Redesigning a nanobody against ribosomal protein uL18

The target was the bacterial large ribosomal subunit protein uL18: MAKSYTREARIRRHKRVRQKISGSGGRPRLCIFRSLNHIYAQVIDDEKGQTLVAASTLDADIKKETKKNKTGEAELVGTMLAKRAAAKKISQVAFDRGGFKYQGRVKALAEAARKGGLKF

The starting nanobody, numbered sequentially, was: QVQLVESGGGLVQAGGSLRLSCAASGFTDGIEIFNWFRRAPGKEREFVAAISWSRGMTFYTDSVQGRFTISRDHAKNTVSLQMNSLRPEDTAVYYCAADVEVGGKGYMYWGQGTRVTVSA

The predicted pose of the binder on its target:
């Protein structure tokens, strides 16, 4: 048990030093969170701790489409996220549901992002 | 009802730092997400950052990524925005906002704002 922590630290050091493939941290994470009113999505570079693109139902463009229900708003967020990702030449992401089930608004956002060209 | 009071605004040189704080009172049990927005002179209010109250997941707009850090303090019912490497274009009135669930319905509550001026 004690050696597993030391081994993990050593493995992490070796991975940083001996990483042979250039894309080991190049697949950013699509992360979702929601409340009853709003849904938020972002594409995060976990190596840099940096958000590359983000979109939410708080964006003015989404607010402009006020007649959509919450699922429709989530679709617009997914579409907008994909558009913003494409503008930064991001095409492949790892999907992180943020602990939410893949259904409802989360699914609607994810499916719209896929339709908009994000691969995950 | 949730009341939000911002503080920490002021005048600062470009490259400097400020820490904004937002204290929540009243019915705070339903707070799901805290937000910071800002309104620059002559512009619409824009999203800056969000933090999920329970899970601590953070979201940032592109222009502040890597410079601003949102954080929470459950014991004090406060959220903070650490603003580093400030630029003149960060000049705005900064608003705290809370996305709150009450009785199965979602509401957005706003503070009165705190002024931040970044001189060249």
């Amino acid at each position: 048990m004690a050696k597993s922590y030391t081994r993990e630290a050593r493995i992490r050091r070796h991975k940083r030093v001996r990483q042979k493939i250039s894309g080991s941290g190049g697949r950013p994470r699509l992360c979702i969170f929601r409340s009853l009113n709003h849904i938020y999505a972002q594409v995060i570079d976990d190596e840099k701790g940096q958000t590359l693109v983000a979109a939410s139902t708080l964006d003015a463009d989404i607010k402009k489409e006020t007649k959509k229900n919450k699922t429709g708003e989530a679709e617009l967020v997914g579409t907008m996220l994909a558009k913003r990702a494409a503008a930064k030449k991001i095409s492949q992401v790892a999907f992180d549901r943020g602990g939410f089930k893949y259904q409802g608004r989360v699914k609607a956002l994810a499916e719209a992002a896929r339709k908009g060209g994000l691969k995950f | 009802q949730v009341q939000l009071v911002e503080s920490g605004g002021g005048l600062v040189q470009a490259g400097g730092s400020l820490r904004l704080s937002c204290a929540a009172s009243g019915f705070t049990d339903g707070i799901e997400i805290f937000n910071w927005f800002r309104r620059a002179p002559g512009k619409e209010r824009e999203f800056v950052a969000a933090i999920s109250w329970s899970r601590g997941m953070t979201f940032y707009t592109d222009s502040v990524q890597g410079r601003f850090t949102i954080s929470r303090d459950h014991a004090k019912n406060t959220v903070s925005l650490q603003m580093n490497s400030l630029r003149p274009e960060d000049t705005a009135v900064y608003y705290c906002a809370a996305d709150v669930e009450v009785g199965g319905k979602g509401y957005m509550y706003w503070g009165q704002g705190t002024r931040v001026t970044v001189s060249a």

All structures and binding outcomes here were computed, not measured.

Round 1 gave the binder phenylalanine in place of Ser52, leucine in place of Met57, serine in place of Phe59 and tyrosine in place of Asp99. The first three had surrounded target Phe33, while Asp99 hydrogen-bonded to target Ser35. The variant came out far behind in the prediction. No reliable pose emerged, but crowding Phe33 while removing a neighbouring ring may have spoiled the fit.

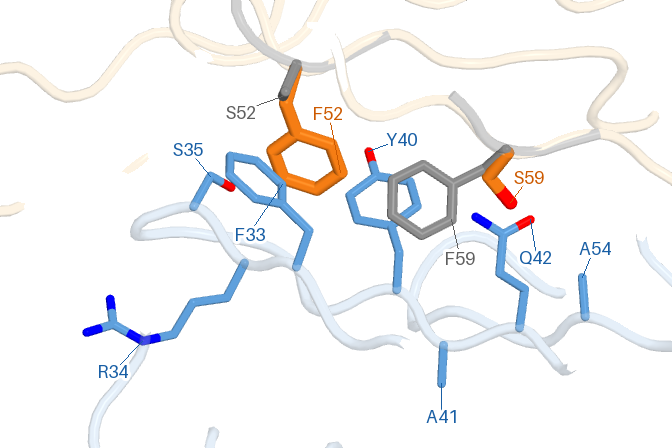
Binder Ser59 and Phe52 overlaid on the earlier pose near target Phe33, Tyr40 and Gln42, with old side chains gray, new ones orange and target residues blue. Throughout, dashed lines are the polar contacts of just the one model drawn; the discussion ignores those that don't recur across predictions.

Round 2 tried tryptophan in place of Ile33, asparagine in place of Ser52, glycine in place of Lys105 and tryptophan in place of Tyr107. On the target, Ile33 had met Phe33, Ser35 and Tyr40, Ser52 met Phe33, and the others grazed Leu36 and Asn37. The calculation strongly disfavored this set and left its placement uncertain. Tryptophan was possibly too large for position 33.

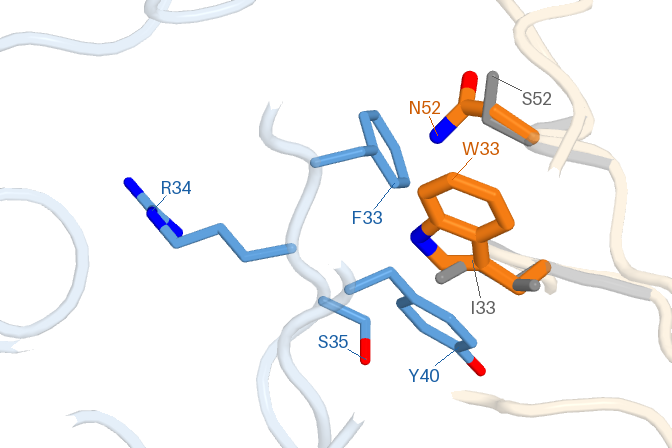
Binder Trp33 and Asn52 overlaid on the earlier pose, near target Phe33 and Tyr40.

Round 3 put glycine in place of Arg55, which had hydrogen-bonded to the target's Gly98 backbone, and glutamate in place of Met108, which had brushed target Asn37, His38 and Leu58. The pair was predicted to diminish binding. Without a dependable pose, losing the arginine's bond was only a plausible cause.

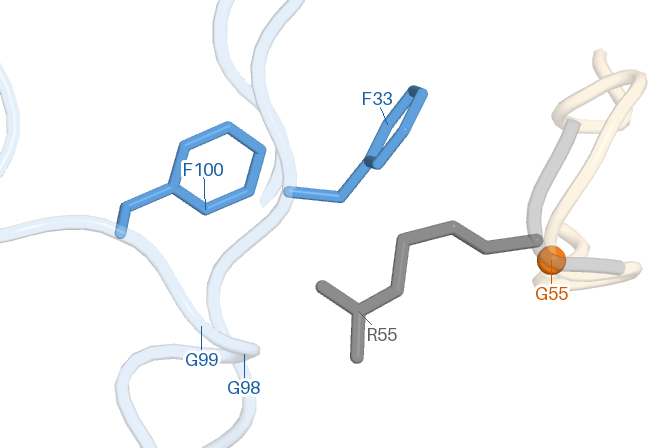
Glycine in place of binder Arg55, near target Phe33 and Gly98.

Round 4 brought tyrosine in place of Arg55, methionine in place of Phe59, leucine in place of Lys105 and valine in place of Tyr107. Arg55 had bonded to target Gly98, Phe59 lay against target Phe33, Tyr40 and Gln42, and the others were peripheral. Predicted binding was about unchanged, so the starting sequence remained the working design. Tyr55 met target Phe100, while Met59 kept the ring's partners and added target Ala54, Ala55 and Ser56, perhaps offsetting the lost bond.

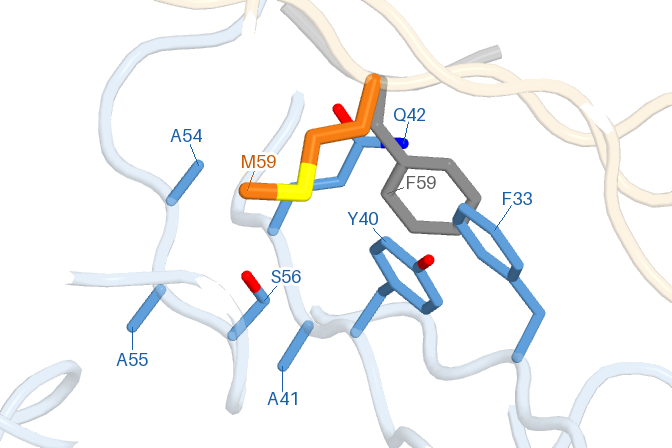
Methionine in place of binder Phe59, near target Tyr40, Gln42 and Ala55.

Round 5 placed lysine in place of Glu32, glycine in place of Ser52, threonine in place of Glu101 and arginine in place of Gly106. On the target, Glu32 had touched Ser35 and bonded to the Leu36 backbone, Ser52 met Phe33, Glu101 met Leu36, and Gly106 skimmed Asn37. These changes were expected to reduce affinity sharply. No trustworthy pose resulted; the added positive charge may have suited this loop poorly.

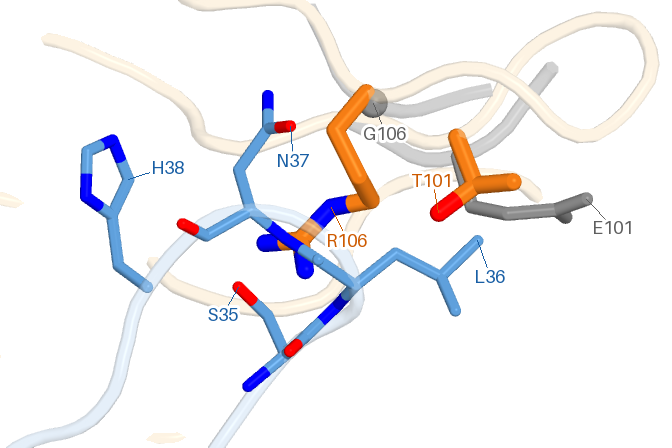
Binder Arg106 and Thr101 overlaid on the earlier pose, near target Leu36 and Asn37.

Round 6 combined glutamine in place of Glu32, glycine in place of Arg55, asparagine in place of Met57 and aspartate in place of Met108. Their target partners had included, respectively, Leu36, Gly98, Cys31 with Phe33, and, faintly, Leu58. The calculation disfavored the variant. Bonds to the Leu36 and Gly98 backbones vanished and Asn57 retained only Phe33, losses that probably added up.

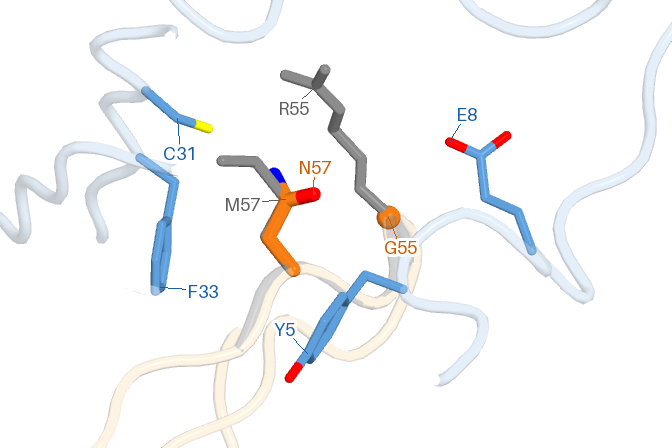
Binder Asn57 and Gly55 near target Cys31 and Phe33, with the old binder overlaid on the new pose.

Round 7 tested tyrosine in place of Phe34, glycine in place of Arg55, serine in place of Asp99 and aspartate in place of Met108. Arg55 and Asp99 had bonded to target Gly98 and Ser35; the others made little or no contact. This design came out behind in the prediction, with its pose unresolved. Shortening two hydrogen-bonding side chains offered a possible explanation.

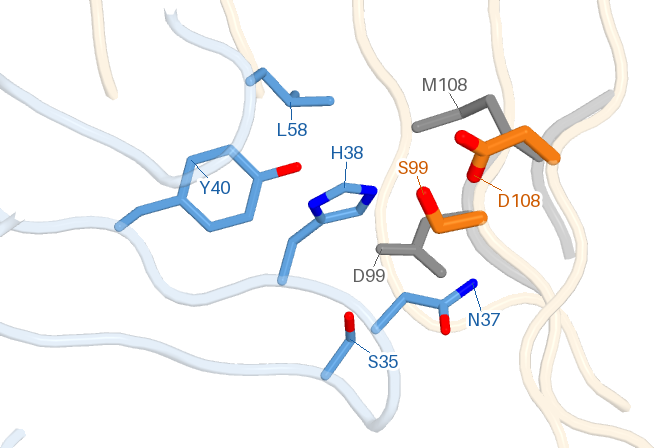
Binder Ser99 and Asp108 overlaid on the earlier pose, near target Ser35 and His38.

Round 8 introduced phenylalanine in place of Asn35, which had hydrogen-bonded to target Tyr40, and tyrosine in place of Ala50, which had rested against that ring. Together they were predicted to diminish binding greatly. The complex could not be modelled convincingly, but two added rings likely left Tyr40 too little room.

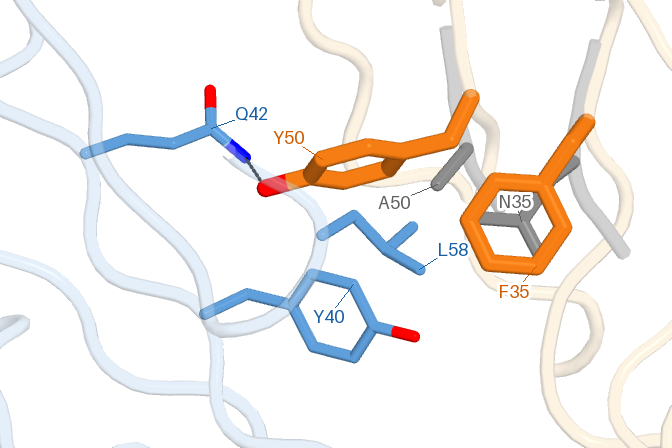
The binder's new Phe35 and Tyr50, near target Tyr40, Gln42 and Leu58.

Round 9 paired proline in place of Ser52, beside target Phe33, with valine in place of Tyr107, which had grazed target Asn37. The variant came out ahead in the prediction and became the working design. Both positions kept their contacts. Binder Arg55 gained target Phe33 and binder Phe59 gained target Ala41, although binder Ile33 lost target Ser35. Proline may have steadied CDR2, but its contribution was not isolated.

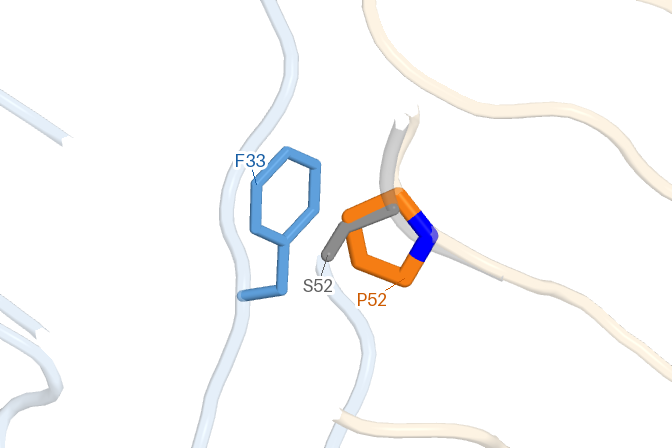
Proline in place of binder Ser52 beside target Phe33, with the old binder overlaid on the new pose.

Round 10 used valine in place of Ile31, which had no lasting contact, and glycine in place of Arg55, by then touching target His14, Phe33 and Gly98. The changes were expected to reduce affinity. Neither new residue engaged the target, binder Met57 lost target Phe33, and binder Gly106 lost a backbone bond to target Asn37. Removing arginine seemed the likelier cause.

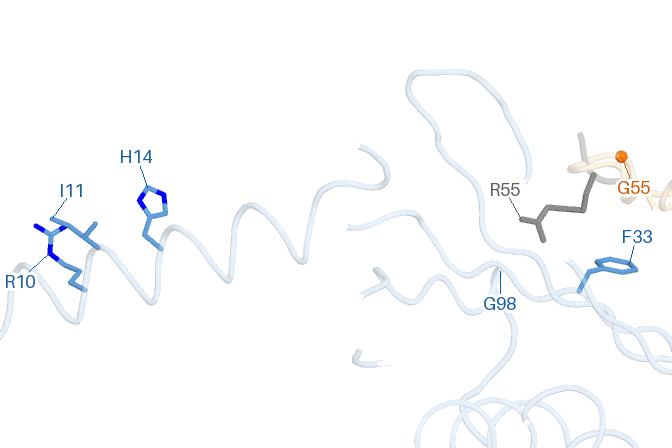
Glycine in place of binder Arg55, near target His14, Phe33 and Gly98.

Round 11 set threonine in place of the unengaged Ile31 and tyrosine in place of Val107, at the edge of target Asn37. In the prediction, it fell behind. Contacts at both positions were unchanged, but binder Glu32 let go of target Ser35 and Leu36, and binder Phe59 of target Ala41. That perhaps outweighed gains such as a bond between binder Asp99 and target Asn37.

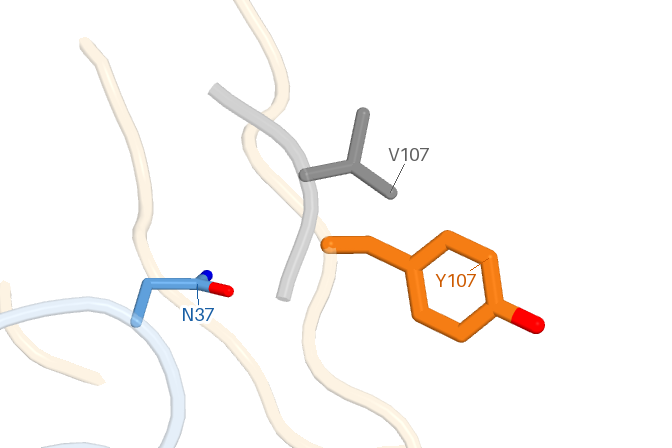
Tyrosine in place of binder Val107, beside target Asn37.

Round 12 put aspartate in place of Ala50, against target Tyr40, and histidine in place of Asp99, the partner of target Ser35. The pair was heavily disfavored by the calculation, which found no convincing pose. Burying a carboxylate against an aromatic ring could have been costly, as could disturbing the Ser35 bond.

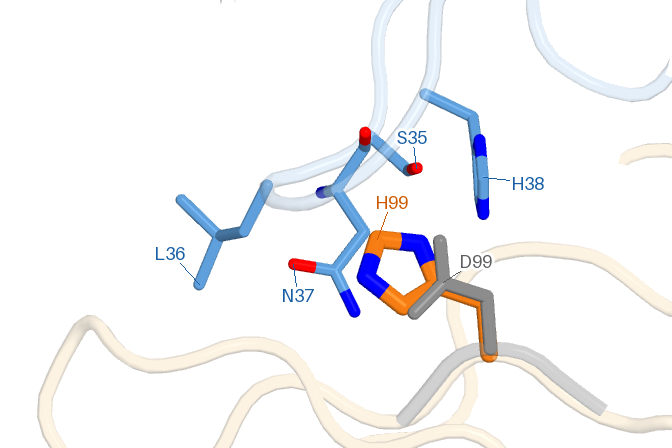
Binder His99 overlaid on the earlier pose, near target Ser35 and Asn37.

Round 13 tried glutamate in place of both Phe27 and Gly103, glutamine in place of Glu32 and tyrosine in place of Ile33. Only the latter two had steady target partners: Ser35 and Leu36 for Glu32, Phe33 and Tyr40 for Ile33. The set was predicted to diminish binding severely. Although the pose was uncertain, a ring at binder position 33 was again suspect.

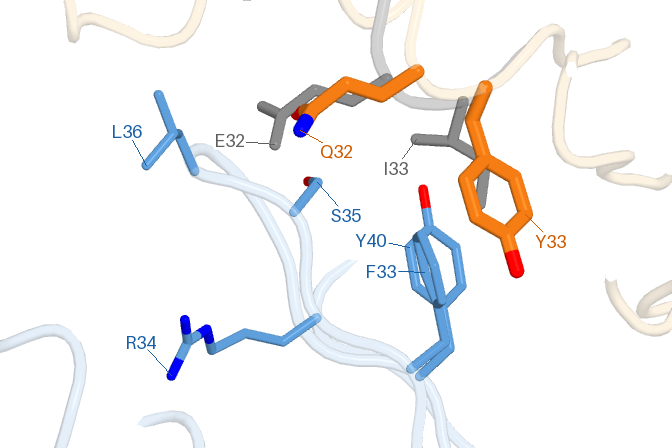
The binder's new Tyr33 and Gln32, near target Phe33, Leu36 and Tyr40.

Round 14 brought aspartate in place of Thr28, tryptophan in place of Asp29, serine in place of Ile33 and tyrosine in place of Arg55. The first two had lacked stable contacts; Ile33 met target Phe33 and Tyr40, and Arg55 target His14, Phe33 and Gly98. The prediction put this variant far behind. Trp29 merely brushed target Ser4, Ser33 lost Tyr40, and Tyr55 kept the Gly98 bond but lost His14. Thinner hydrophobic packing may have contributed.

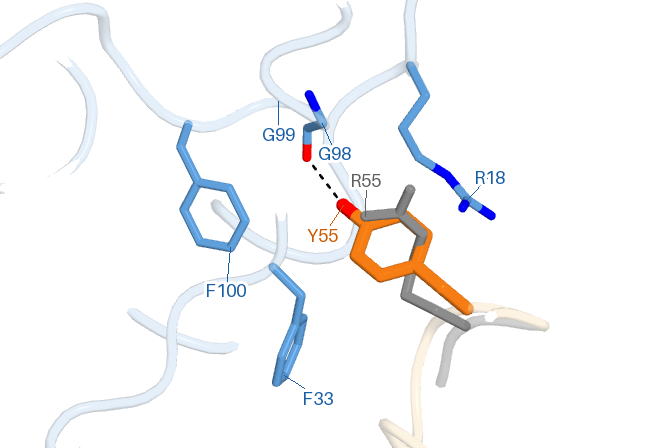
Binder Tyr55 near target Phe33 and Gly98, with the old binder overlaid on the new pose.

Round 15 tested valine in place of Ile33, against target Phe33 and Tyr40, and glutamate in place of Asp99, bonded to target Ser35. The pair was expected to enhance affinity and was carried forward. Val33 held only Phe33, but Glu99 kept the Ser35 bond and added bonds to the target's Leu36 and Asn37 backbone. Its extra methylene probably brought the carboxylate within reach of those amides.

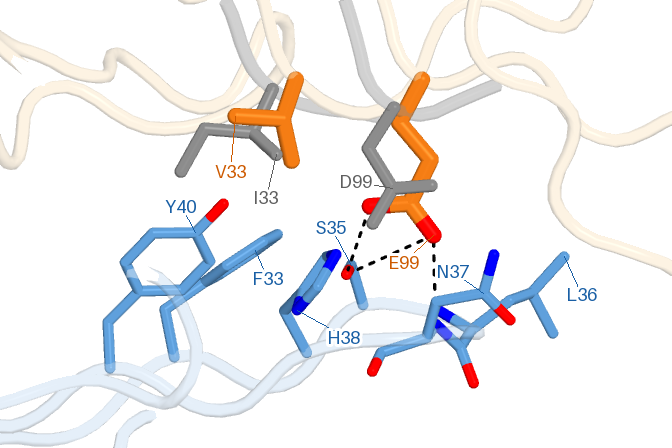
The binder's new Glu99 and Val33, near target Phe33, Ser35, Leu36 and Asn37.

Round 16 introduced tyrosine in place of Phe59, which had contacted target Phe33, Tyr40, Ala41 and Gln42, and aspartate in place of Glu99, bonded to target Ser35 through Asn37. The calculation disfavored it. The pose shifted, Tyr59 kept only Tyr40 and Gln42, and binder Met57 lost target Phe33. Asp99 bonded to Ser35 and Asn37 but not to their backbone. Loosening either patch could have explained the result.

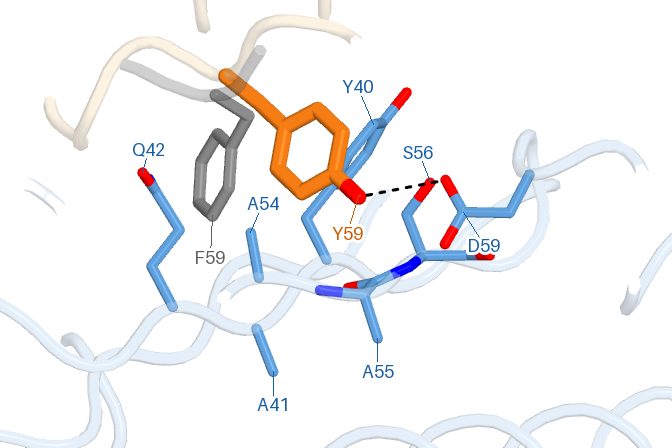
Tyrosine in place of binder Phe59, with target Tyr40, Gln42, Ser56 and Asp59.

Round 17 repeated tyrosine in place of Phe59 and aspartate in place of Glu99, adding asparagine in place of Glu32, which had held target Ser35 and Leu36, and serine in place of Pro52, against target Phe33. This combination was predicted to boost binding and became the working design. Tyr59 lay against target Phe33, Tyr40, Gln42 and Ala54 through Ser56, hydrogen-bonding to the Ala55 and Ser56 backbone and to target Asp59. Asp99 bonded to Ser35 and Asn37, and Ser52 kept Phe33. Asn32 disengaged, while binder Ile31 gained target Arg34, Ser35 and Phe100. Only positions 32 and 52 differed from round 16, so one or both presumably let the tyrosine seat.

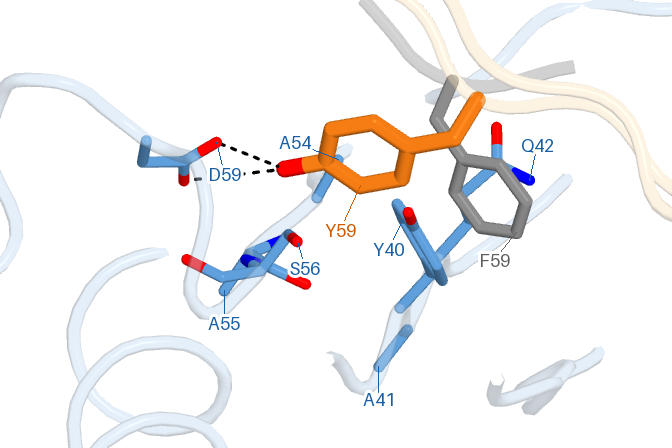
The binder's new Tyr59, with target Tyr40, Gln42, Ala55, Ser56 and Asp59.

That design was the best overall, far ahead of the start in the prediction, and differed from it by Asn32, Val33, Tyr59 and Val107: QVQLVESGGGLVQAGGSLRLSCAASGFTDGINVFNWFRRAPGKEREFVAAISWSRGMTYYTDSVQGRFTISRDHAKNTVSLQMNSLRPEDTAVYYCAADVEVGGKGVMYWGQGTRVTVSA

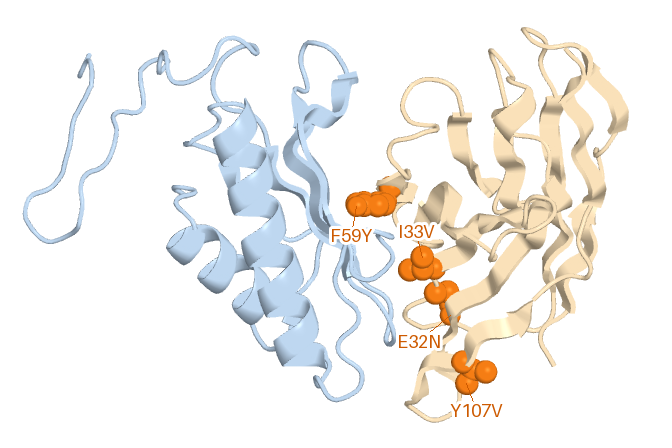
The final complex, target pale blue and binder pale orange, with side chains differing from the start as orange spheres.

The predictions favored a binder that fitted closely around target Phe33 and Tyr40: valine or isoleucine at 33, hydrogen-bonding Asn35, small Ala50, serine or proline at 52, and Met57. Framework Phe37 and Phe47 covered target Leu58. Tyrosine at 59 extended the interface to target Ala55, Ser56 and Asp59, though it was favored only alongside Asn32 and Ser52. The preferred polar anchors were a carboxylate at 99 for the target's Ser35 to Asn37 loop, and a side chain at 55 long enough to reach the target's Gly98 loop.

The calculation disfavored designs with rings at binder positions 33, 35, 50 or 52, glycine at 55, or no acid at 99. Because the changes always came in groups, these were patterns across designs rather than isolated effects.